# Mutating a minibinder against an actinomycete CoA-binding domain-containing protein

The target was a CoA-binding domain-containing protein from Actinomycetes.

Target sequence: MDRYAAGVVHGMGDLAEEVLAAANTIAVVGLSRDPAKAAHGVPAALQAYGFRIIPVHPVADELLGEKVYRSLSDIPEPVDVVDVFRPAPEAAGIAEQAVAIGAKALWLQQGIVSPEARAIAEGAGLDYVEDRCMAVVRAVAGISKN

Starting binder sequence: MEEIEEEIRRALEKGAYEAYHNGGSARVIIEIFIRIFKKVKSSSSLSSRRRRKLLKRVKAMEKELLEFAEANQ

In silico complex, binder last:
């Protein structure tokens, strides 16, 4: 085990933790309007800890007090991580968009895996995380941007 | 560093998962954290300094998750 994990909650070699430690701005594709869903609560938790959350949603105008964009390409600022709450068949297209906007990482939430999205992201040099809950990774690592 | 630290990390992930995905039951979170505290306190492989640091982090995380669970009730 790496000495860098001197604090037990730090998982040495855990790319997901490294991605979040380096990130400030997260675009969330499929952020839910429904407060009872993980696709709402997870981004809300990240926002509470100082991350800049940019919602991407097909119809909503405002989520979590933030302006909602229709697509990743509409976002007028740099994005560090694209966080995906969409079904796996959509992930490859979202990966292409994440690459196109120059995101540093693509993150598919817990329950979402896509060999196609992985190939696209990694082939373009993005860090790639799948099947992990971002709020859980943040909390366990103790990461805060506040 | 090692087996105990990884064991504790997995237990912390379980507690965080409960808070963010299962309705945030405070009772379940407390029960999970009681077990985590027992593991840390009873470990023979942790130095006193590492044990103290770990207990402090686990306590802070428990507080954070319970506050989240209460805010979302």
């Amino acid at each position: 085990m790496d000495r860098y994990a001197a604090g037990v909650v730090h998982g040495m070699g855990d790319l997901a933790e490294e991605v979040l430690a380096a990130a400030n701005t997260i675009a969330v594709v499929g952020l839910s309007r429904d407060p009872a869903k993980a696709a709402h609560g997870v981004p809300a938790a990240l926002q509470a800890y100082g991350f800049r959350i940019i919602p991407v949603h097909p119809v909503a105008d405002e989520l979590l007090g933030e302006k909602v964009y229709r697509s990743l390409s509409d976002i007028p600022e740099p994005v560090d991580v694209v966080d995906v709450f969409r079904p796996a068949p959509e992930a490859a297209g979202i990966a292409e968009q994440a690459v196109a906007i120059g995101a540093k990482a693509l993150w598919l939430q817990q329950g979402i895996v896509s060999p196609e999205a992985r190939a696209i992201a990694e082939g373009a040099g993005l860090d790639y995380v799948e099947d992990r809950c971002m709020a859980v990774v943040r909390a366990v690592a103790g990461i805060s941007k506040n | 560093m090692e087996e105990i630290e990884e064991e504790i990390r997995r237990a912390l992930e379980k507690g965080a998962y409960e808070a963010y995905h299962n309705g945030g039951s405070a009772r379940v979170i407390i029960e999970i954290f009681i077990r985590i505290f027992k593991k840390v306190k009873s470990s023979s492989s942790l130095s006193s300094r590492r044990r103290r640091k770990l207990l402090k982090r686990v306590k802070a995380m428990e507080k954070e998750l319970l506050e989240f669970a209460e805010a979302n009730q």

All structures and changes in binding were predicted computationally, and none was confirmed by measurement.

## Candidate 1: E13Y/Y20W

In the binder's first helix, Glu13 became tyrosine and Tyr20 became tryptophan. Neither had assignable contacts, because the starting design could not be placed reliably on the target.

The predicted effect of E13Y/Y20W on binding was roughly neutral. Tyr13 hydrogen-bonded to target Glu17 and Arg132 and lay against Val136, Val137 and Val140, while Trp20 covered target Gly41, Val42, Ala45, Ala135 and Val136. These plausible contacts brought no clear advantage, and the starting design remained the template for further mutation.

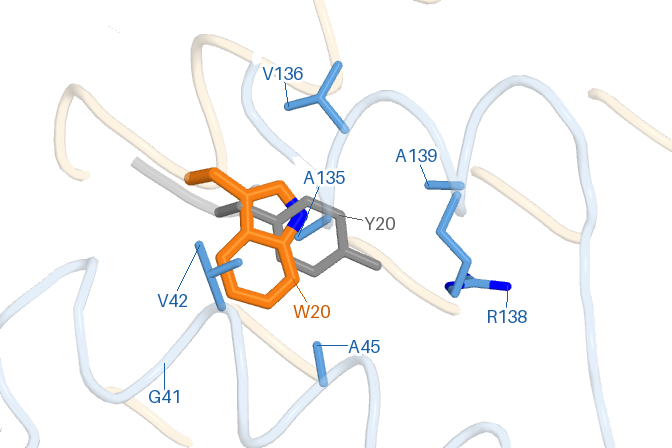
Y20W is shown near target Gly41, Val42, Ala45, Ala135 and Val136, with the old side chain in gray, the new one in orange and target residues in blue. Only one of the repeated predictions is pictured each time, with dashes for its possible hydrogen bonds; the text counts only contacts that most of the models share.

## Candidate 2: G15A/Y17S

Gly15 and Tyr17, also in helix 1 and likewise without defined contacts, became alanine and serine.

The predicted outcome was a gain of affinity, and G15A/Y17S became the template. Ala15 made no consistent contact, and Ser17 only grazed target Gln110 and Val136. Alanine may have steadied the helix, or removing the bulky tyrosine may have allowed a closer approach, but the two effects were not separated.

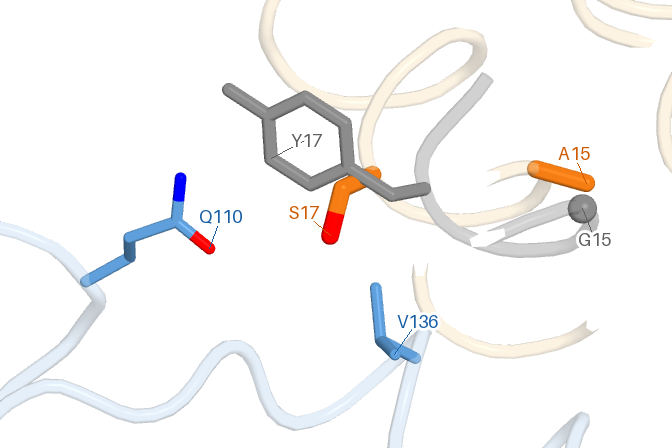
The G15A/Y17S sites are shown with target Gln110 and Val136.

## Candidate 3: E64A/F68Y

This candidate altered helix 3. Binder Glu64 had formed a salt bridge with target Arg138 and both hydrogen-bonded to and rested against Tyr49. Binder Phe68 had lain against target Gly41.

In the model, E64A/F68Y greatly impaired binding and was discarded. The binder no longer had a reliable placement. Alanine can supply neither the charge nor the hydrogen bond of glutamate, a likely cause, although the hydroxyl added at position 68 could also have contributed.

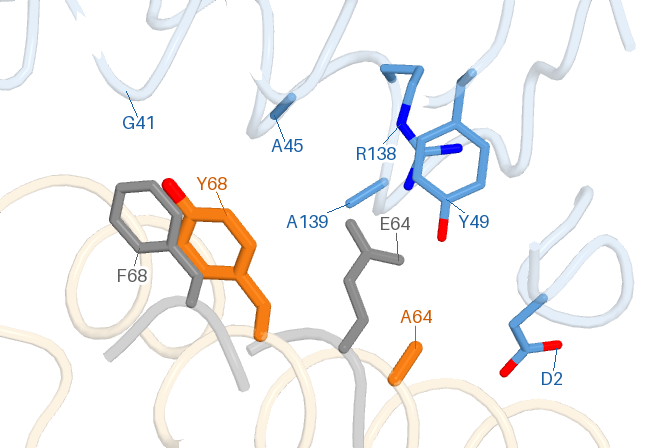
E64A/F68Y is shown with target Gly41, Ala45, Tyr49 and Arg138.

## Candidate 4: A16L/L54Y

Both mutations enlarged a binder side chain. Ala16 in helix 1 had sat against target Val136, whereas Leu54 in helix 3 had no regular partner on the target.

There was reason to expect that A16L/L54Y made binding weaker, so the template was kept. No dependable complex emerged. Leucine may have been too large for the space beside Val136, or tyrosine may have disturbed the binder's own packing.

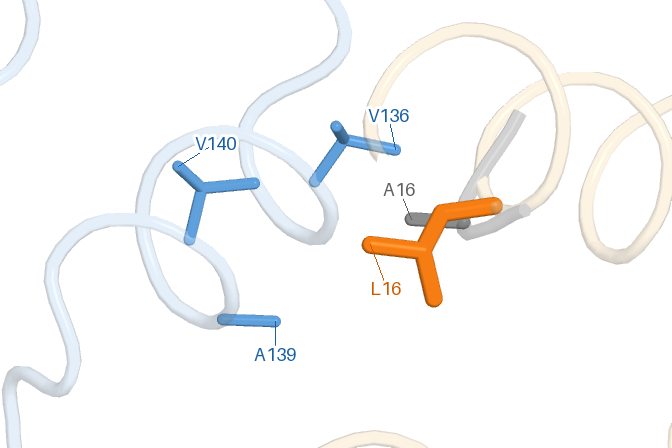
A16L is shown beside target Val136, Ala139 and Val140.

## Candidate 5: K53I

Lys53, a helix 3 residue with no lasting target contact, became isoleucine.

Against this target, K53I had essentially no predicted effect and was not retained. Ile53 also stayed clear, but the binder moved. Its Leu12, Glu13 and Arg57 gained contacts with target Val140, Arg132 and Gly142, respectively, while its Glu13, Tyr20 and His21 lost those with Val140, Ala45 and Cys133. The gains and losses may have balanced.

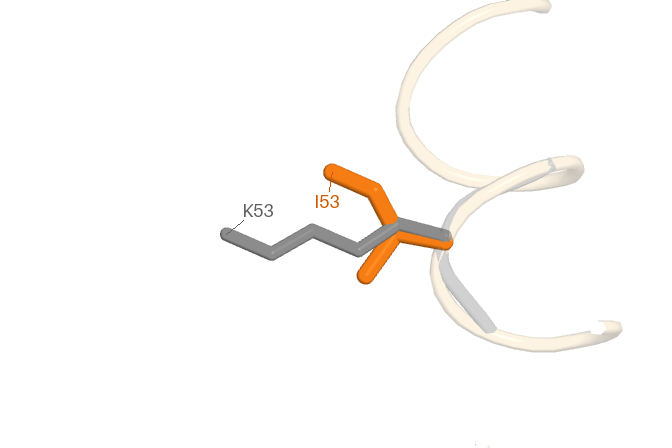
K53I is shown with the old binder laid onto the new pose and no target residue near enough to draw.

## Candidate 6: L12M/E64I

Leu12 in helix 1, which had brushed target Val140, became methionine. Glu64, the partner of target Tyr49 and Arg138, became isoleucine.

Predicted binding worsened sharply with L12M/E64I, and the pair was dropped. The binder's position became uncertain. As in candidate 3, removing the carboxylate at position 64 coincided with a large loss, suggesting that a nonpolar side chain could not serve Tyr49 and Arg138. Here too, a second mutation clouded the attribution.

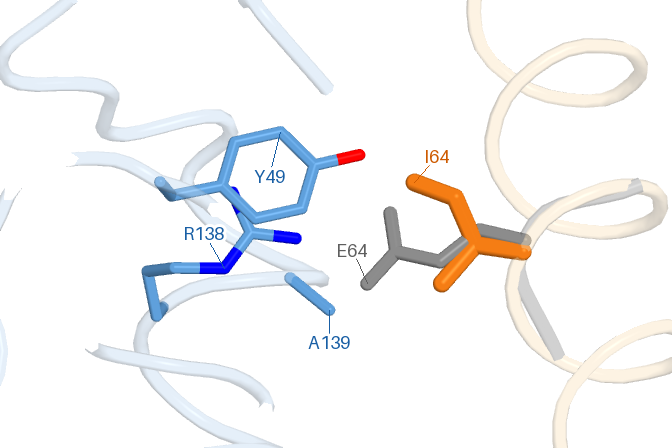
E64I is shown near target Tyr49, Arg138 and Ala139, with the variant laid onto the template's pose.

## Candidate 7: R50H/L54I

In helix 3, Arg50 had made glancing contact with target Val8, and Leu54 had no persistent contact. They became histidine and isoleucine.

The computed effect of R50H/L54I on binding was about neutral, leaving the template unchanged. His50 lost touch with the target, and Ile54 just reached Val8. Binder Arg57 settled against Val8 and gave up its hydrogen bond to the backbone of target Val140. This edge of the interface appeared tolerant of small rearrangements.

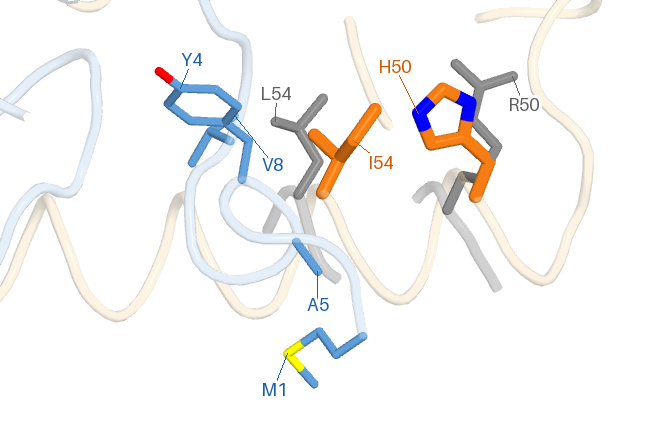
R50H/L54I is shown with target Met1, Tyr4, Ala5 and Val8.

## Candidate 8: N72F

Asn72, near the end of helix 3, had skimmed target Pro35 and was replaced with phenylalanine.

The prediction for N72F was little change in affinity, and it was not carried forward. Although the binder shifted, Phe72 still only skimmed Pro35. An aromatic ring can stack on proline, but this one apparently buried too little surface to help.

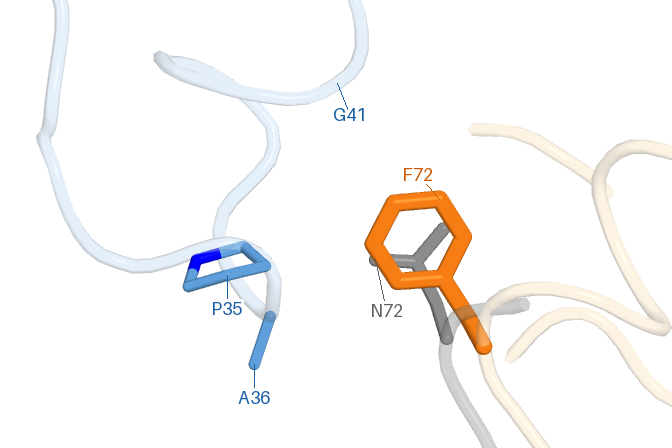
N72F is shown with target Pro35, Ala36 and Gly41.

## Candidate 9: E5L/R57I

Two charged binder residues became hydrophobic. Glu5 in helix 1 had lightly touched target Val8 and Val9. Arg57 in helix 3 had leaned on target Tyr4 and hydrogen-bonded to the backbone of Val140 and Ala141.

The model indicated that E5L/R57I impaired binding, and the template stood. No trustworthy arrangement of the complex was found. Isoleucine lacks arginine's reach and polar tip, which may have mattered at the end of a target helix, but Leu5 could not be excluded as a cause.

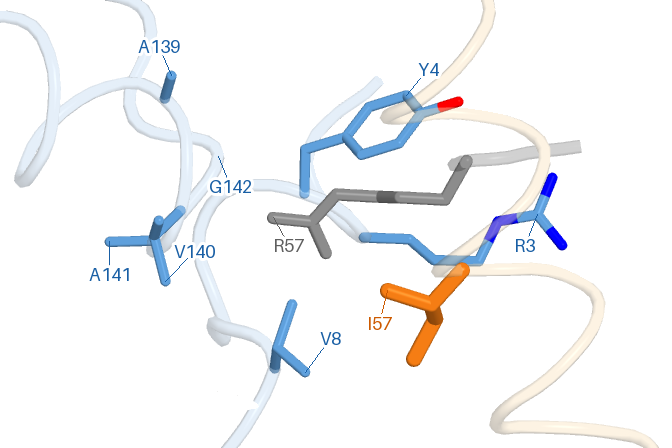
R57I is shown with target Tyr4, Val8, Val140 and Ala141.

## Candidate 10: G24L

Gly24, in the loop after helix 1, had no regular contact with the target and became leucine.

G24L was expected to make binding stronger, and it joined G15A/Y17S in the template. The binder adopted a different position, yet Leu24 made no consistent contact either. The contacts did not explain the gain, though leucine may have restricted the loop's shape.

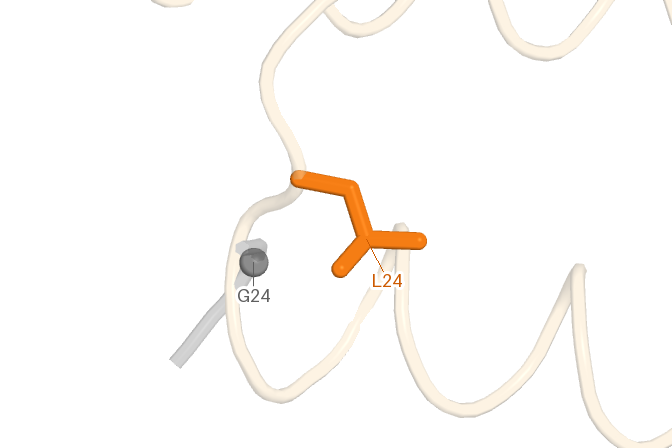
G24L is shown with no target residue near enough to draw.

## Candidate 11: R57M

In the new template, binder Arg57 hydrogen-bonded to the backbone of target Val140. It alone was changed, to methionine.

R57M was strongly unfavorable for predicted binding and was rejected. The complex could no longer be modelled with confidence. Methionine is long and flexible but uncharged, so arginine's charged, polar tip seemed important. That particular hydrogen bond was probably not the whole reason, since candidate 7 had lost it without penalty.

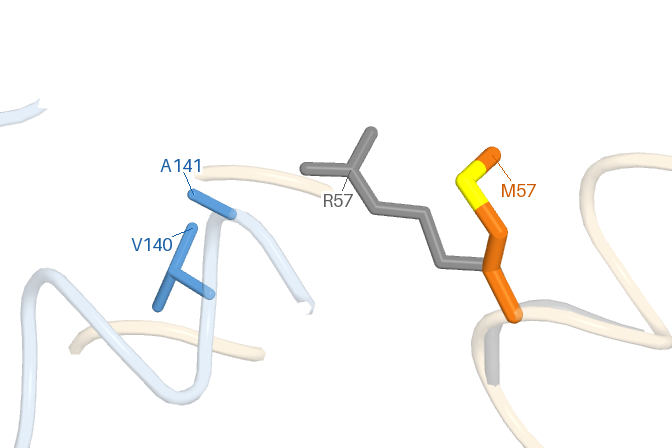
R57M is shown beside target Val140 and Ala141, with the variant laid onto the template's pose.

## Candidate 12: E13N

Binder Glu13, which had rested on target Val140, became the shorter, uncharged asparagine.

Modelled binding worsened with E13N, so glutamate stayed. Asn13 made only marginal contact with target Val136 and Val140. Position 13 probably needed enough length to cover these valines, as the tyrosine in candidate 1 had done, and losing a negative charge near target Arg132 may have added to the cost.

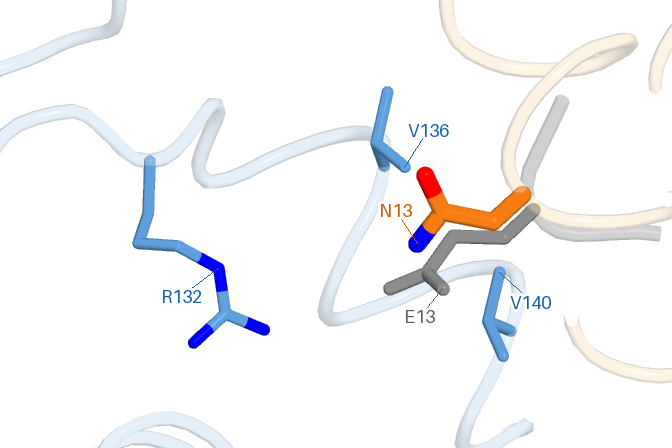
E13N is shown with target Arg132, Val136 and Val140.

## Candidate 13: R9A/Y20I

Two helix 1 side chains were shortened. Arg9 had grazed target Val140, and Tyr20 had lain across target Ala45 and Ala135.

The predicted effect of R9A/Y20I was detrimental, and neither mutation was kept. Ala9 fell out of contact, and Ile20 met target Cys133 instead of the alanines. The binder shifted, losing the packing of its Glu13 on target Val140 and of its Glu64 on Tyr49. A branched side chain may have replaced the flat ring poorly, although R9A could also have been responsible.

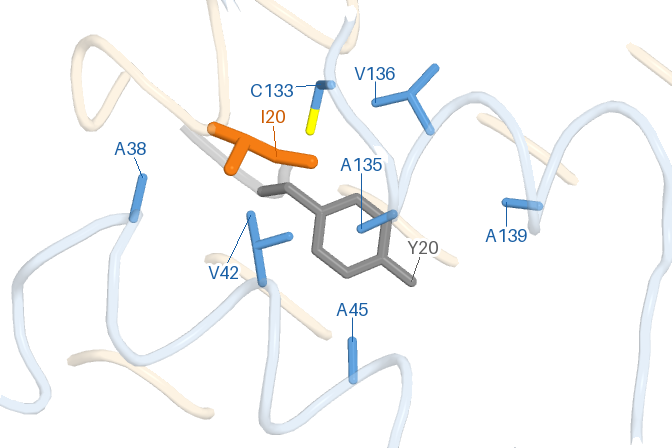
Y20I is shown with target Ala45, Cys133, Ala135 and Val136.

## Candidate 14: L12M

Binder Leu12, still in light contact with target Val140, was changed to methionine, this time alone.

For L12M the predicted outcome was a loss of affinity, and leucine was retained. Met12 made no sustained contact with the target. Leucine's branched shape may have suited Val140 better than a flexible chain. The result also suggested that L12M could have contributed to the loss in candidate 6.

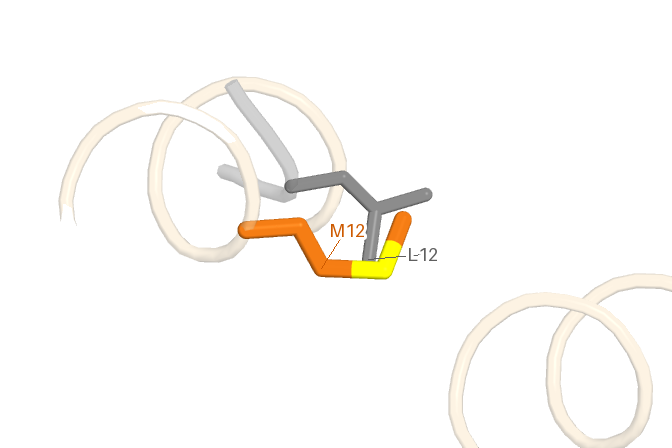
L12M is shown with no target residue near enough to draw.

## Candidate 15: R9K/M61V

Arg9 in helix 1, at the fringe of target Val140, became lysine. Met61 in helix 3, which had pressed against target Ala139 and Val140, became valine.

According to the model, R9K/M61V greatly improved binding, and this candidate became the template. Lys9 formed salt bridges with target Asp14 and Glu17, while Val61 only brushed Ala139 and Val140. Binder Leu12 closed onto target Val140 and Tyr20 onto Val136, although Glu13 approached the like-charged target Asp14 and Arg57 lost its backbone hydrogen bond.

Lysine's charge suited the acidic patch, and the smaller valine may have let helix 1 seat more closely. Neither mutation was tested alone.

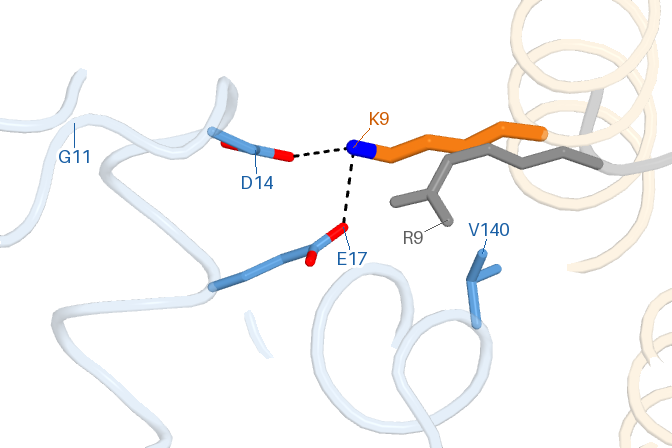
R9K is shown with target Gly11, Asp14, Glu17 and Val140.

## Candidate 16: Y20E

Binder Tyr20, now lying against target Ala135 and Val136, became glutamate.

There was reason to expect far weaker binding with Y20E, which was discarded. The binder lost its well-defined placement. The likely cause was the exchange of a broad ring for a carboxylate, which is costly to bury against a nonpolar surface.

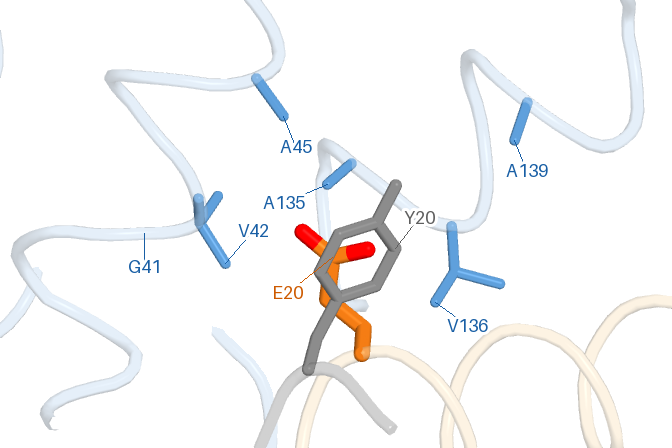
Y20E is shown with target Val42, Ala45, Ala135 and Val136.

## Candidate 17: Y20W/R57M

Binder Tyr20, on target Ala135 and Val136, became tryptophan. Binder Arg57, in loose contact with the target from Ala139 to Gly142, became methionine.

Y20W/R57M was highly unfavorable in the prediction, and the template was kept. Trp20 spread over target Gly41, Val42, Cys133 and Ala135, and Met57 lay against Val140. As the binder moved, its Lys9 gained packing on Val140 and its Val61 on Ala139, but Lys9 lost the Asp14 salt bridge and Glu13 left Val140.

New nonpolar contacts evidently did not compensate. Because R57M alone had been damaging in an earlier template, the loss could not be assigned to tryptophan.

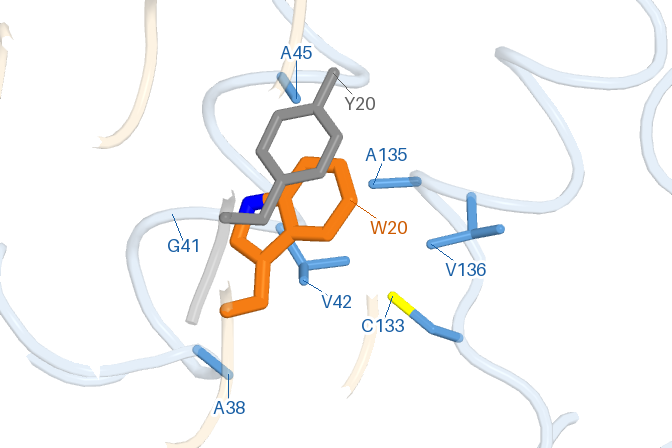
Y20W is shown with target Gly41, Val42, Cys133 and Ala135.

## Candidate 18: H21K

His21 in helix 1, which had nestled against target Ala38 and Cys133, became lysine.

Predicted binding worsened greatly with H21K, and histidine stayed. Lys21 left both partners and only just reached target Gln110. A compact ring probably fitted this largely nonpolar spot better than a long, charged chain.

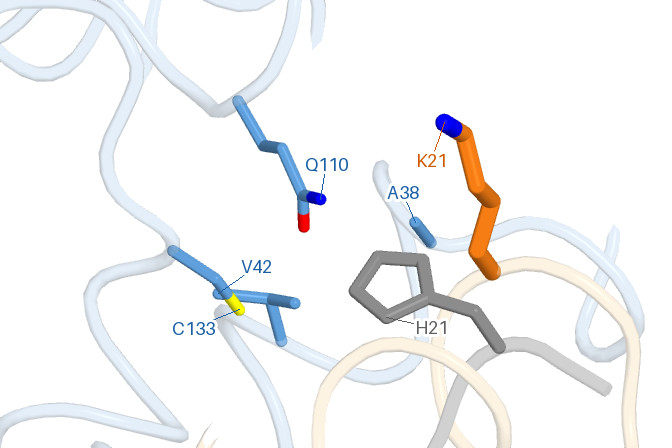
H21K is shown with target Ala38, Val42, Gln110 and Cys133.

## The final design

Candidate 15 was the best design overall. It carried R9K/G15A/Y17S/G24L/M61V, had a confidently modelled interface and was predicted to bind far better than the starting design.

Final binder sequence: MEEIEEEIKRALEKAASEAYHNGLSARVIIEIFIRIFKKVKSSSSLSSRRRRKLLKRVKAVEKELLEFAEANQ

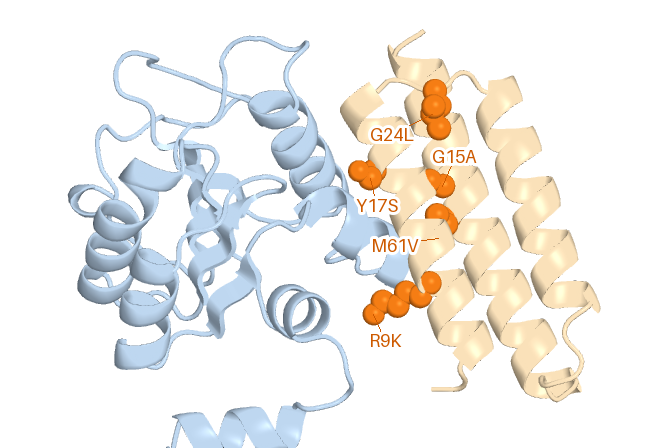
The whole final complex is shown with the target in pale blue, the binder in pale orange and the side chains that differ from the start as orange spheres.

## What the predictions favored

The predictions favored a binder whose first helix covered the nonpolar surface around target Ala135, Val136 and Val140. This called for leucine at binder position 12, a side chain as long as glutamate at 13, probably a small residue at 16, and tyrosine at 20. A histidine ring at 21 suited target Ala38 and Cys133.

Polar contacts bordered this surface. Binder Lys9 paired with target Asp14 and Glu17, and Ser17 hydrogen-bonded to Gln110. Binder Glu13 paired with target Arg132, despite lying near Asp14 and Glu17. From helix 3, Glu64 met target Tyr49 and Arg138. Arginine was favored at 57 despite its slight final contacts, as was leucine at 24 outside the interface. Ala15 and Val61 were supported only as members of pairs.

The predictions argued against glutamate at 20, lysine at 21, asparagine at 13 and methionine at 12 or 57. Nonpolar replacements for Glu64 also fared poorly, though only in double mutants, and adding hydrophobic side chains at peripheral positions 53 and 72 brought no predicted benefit.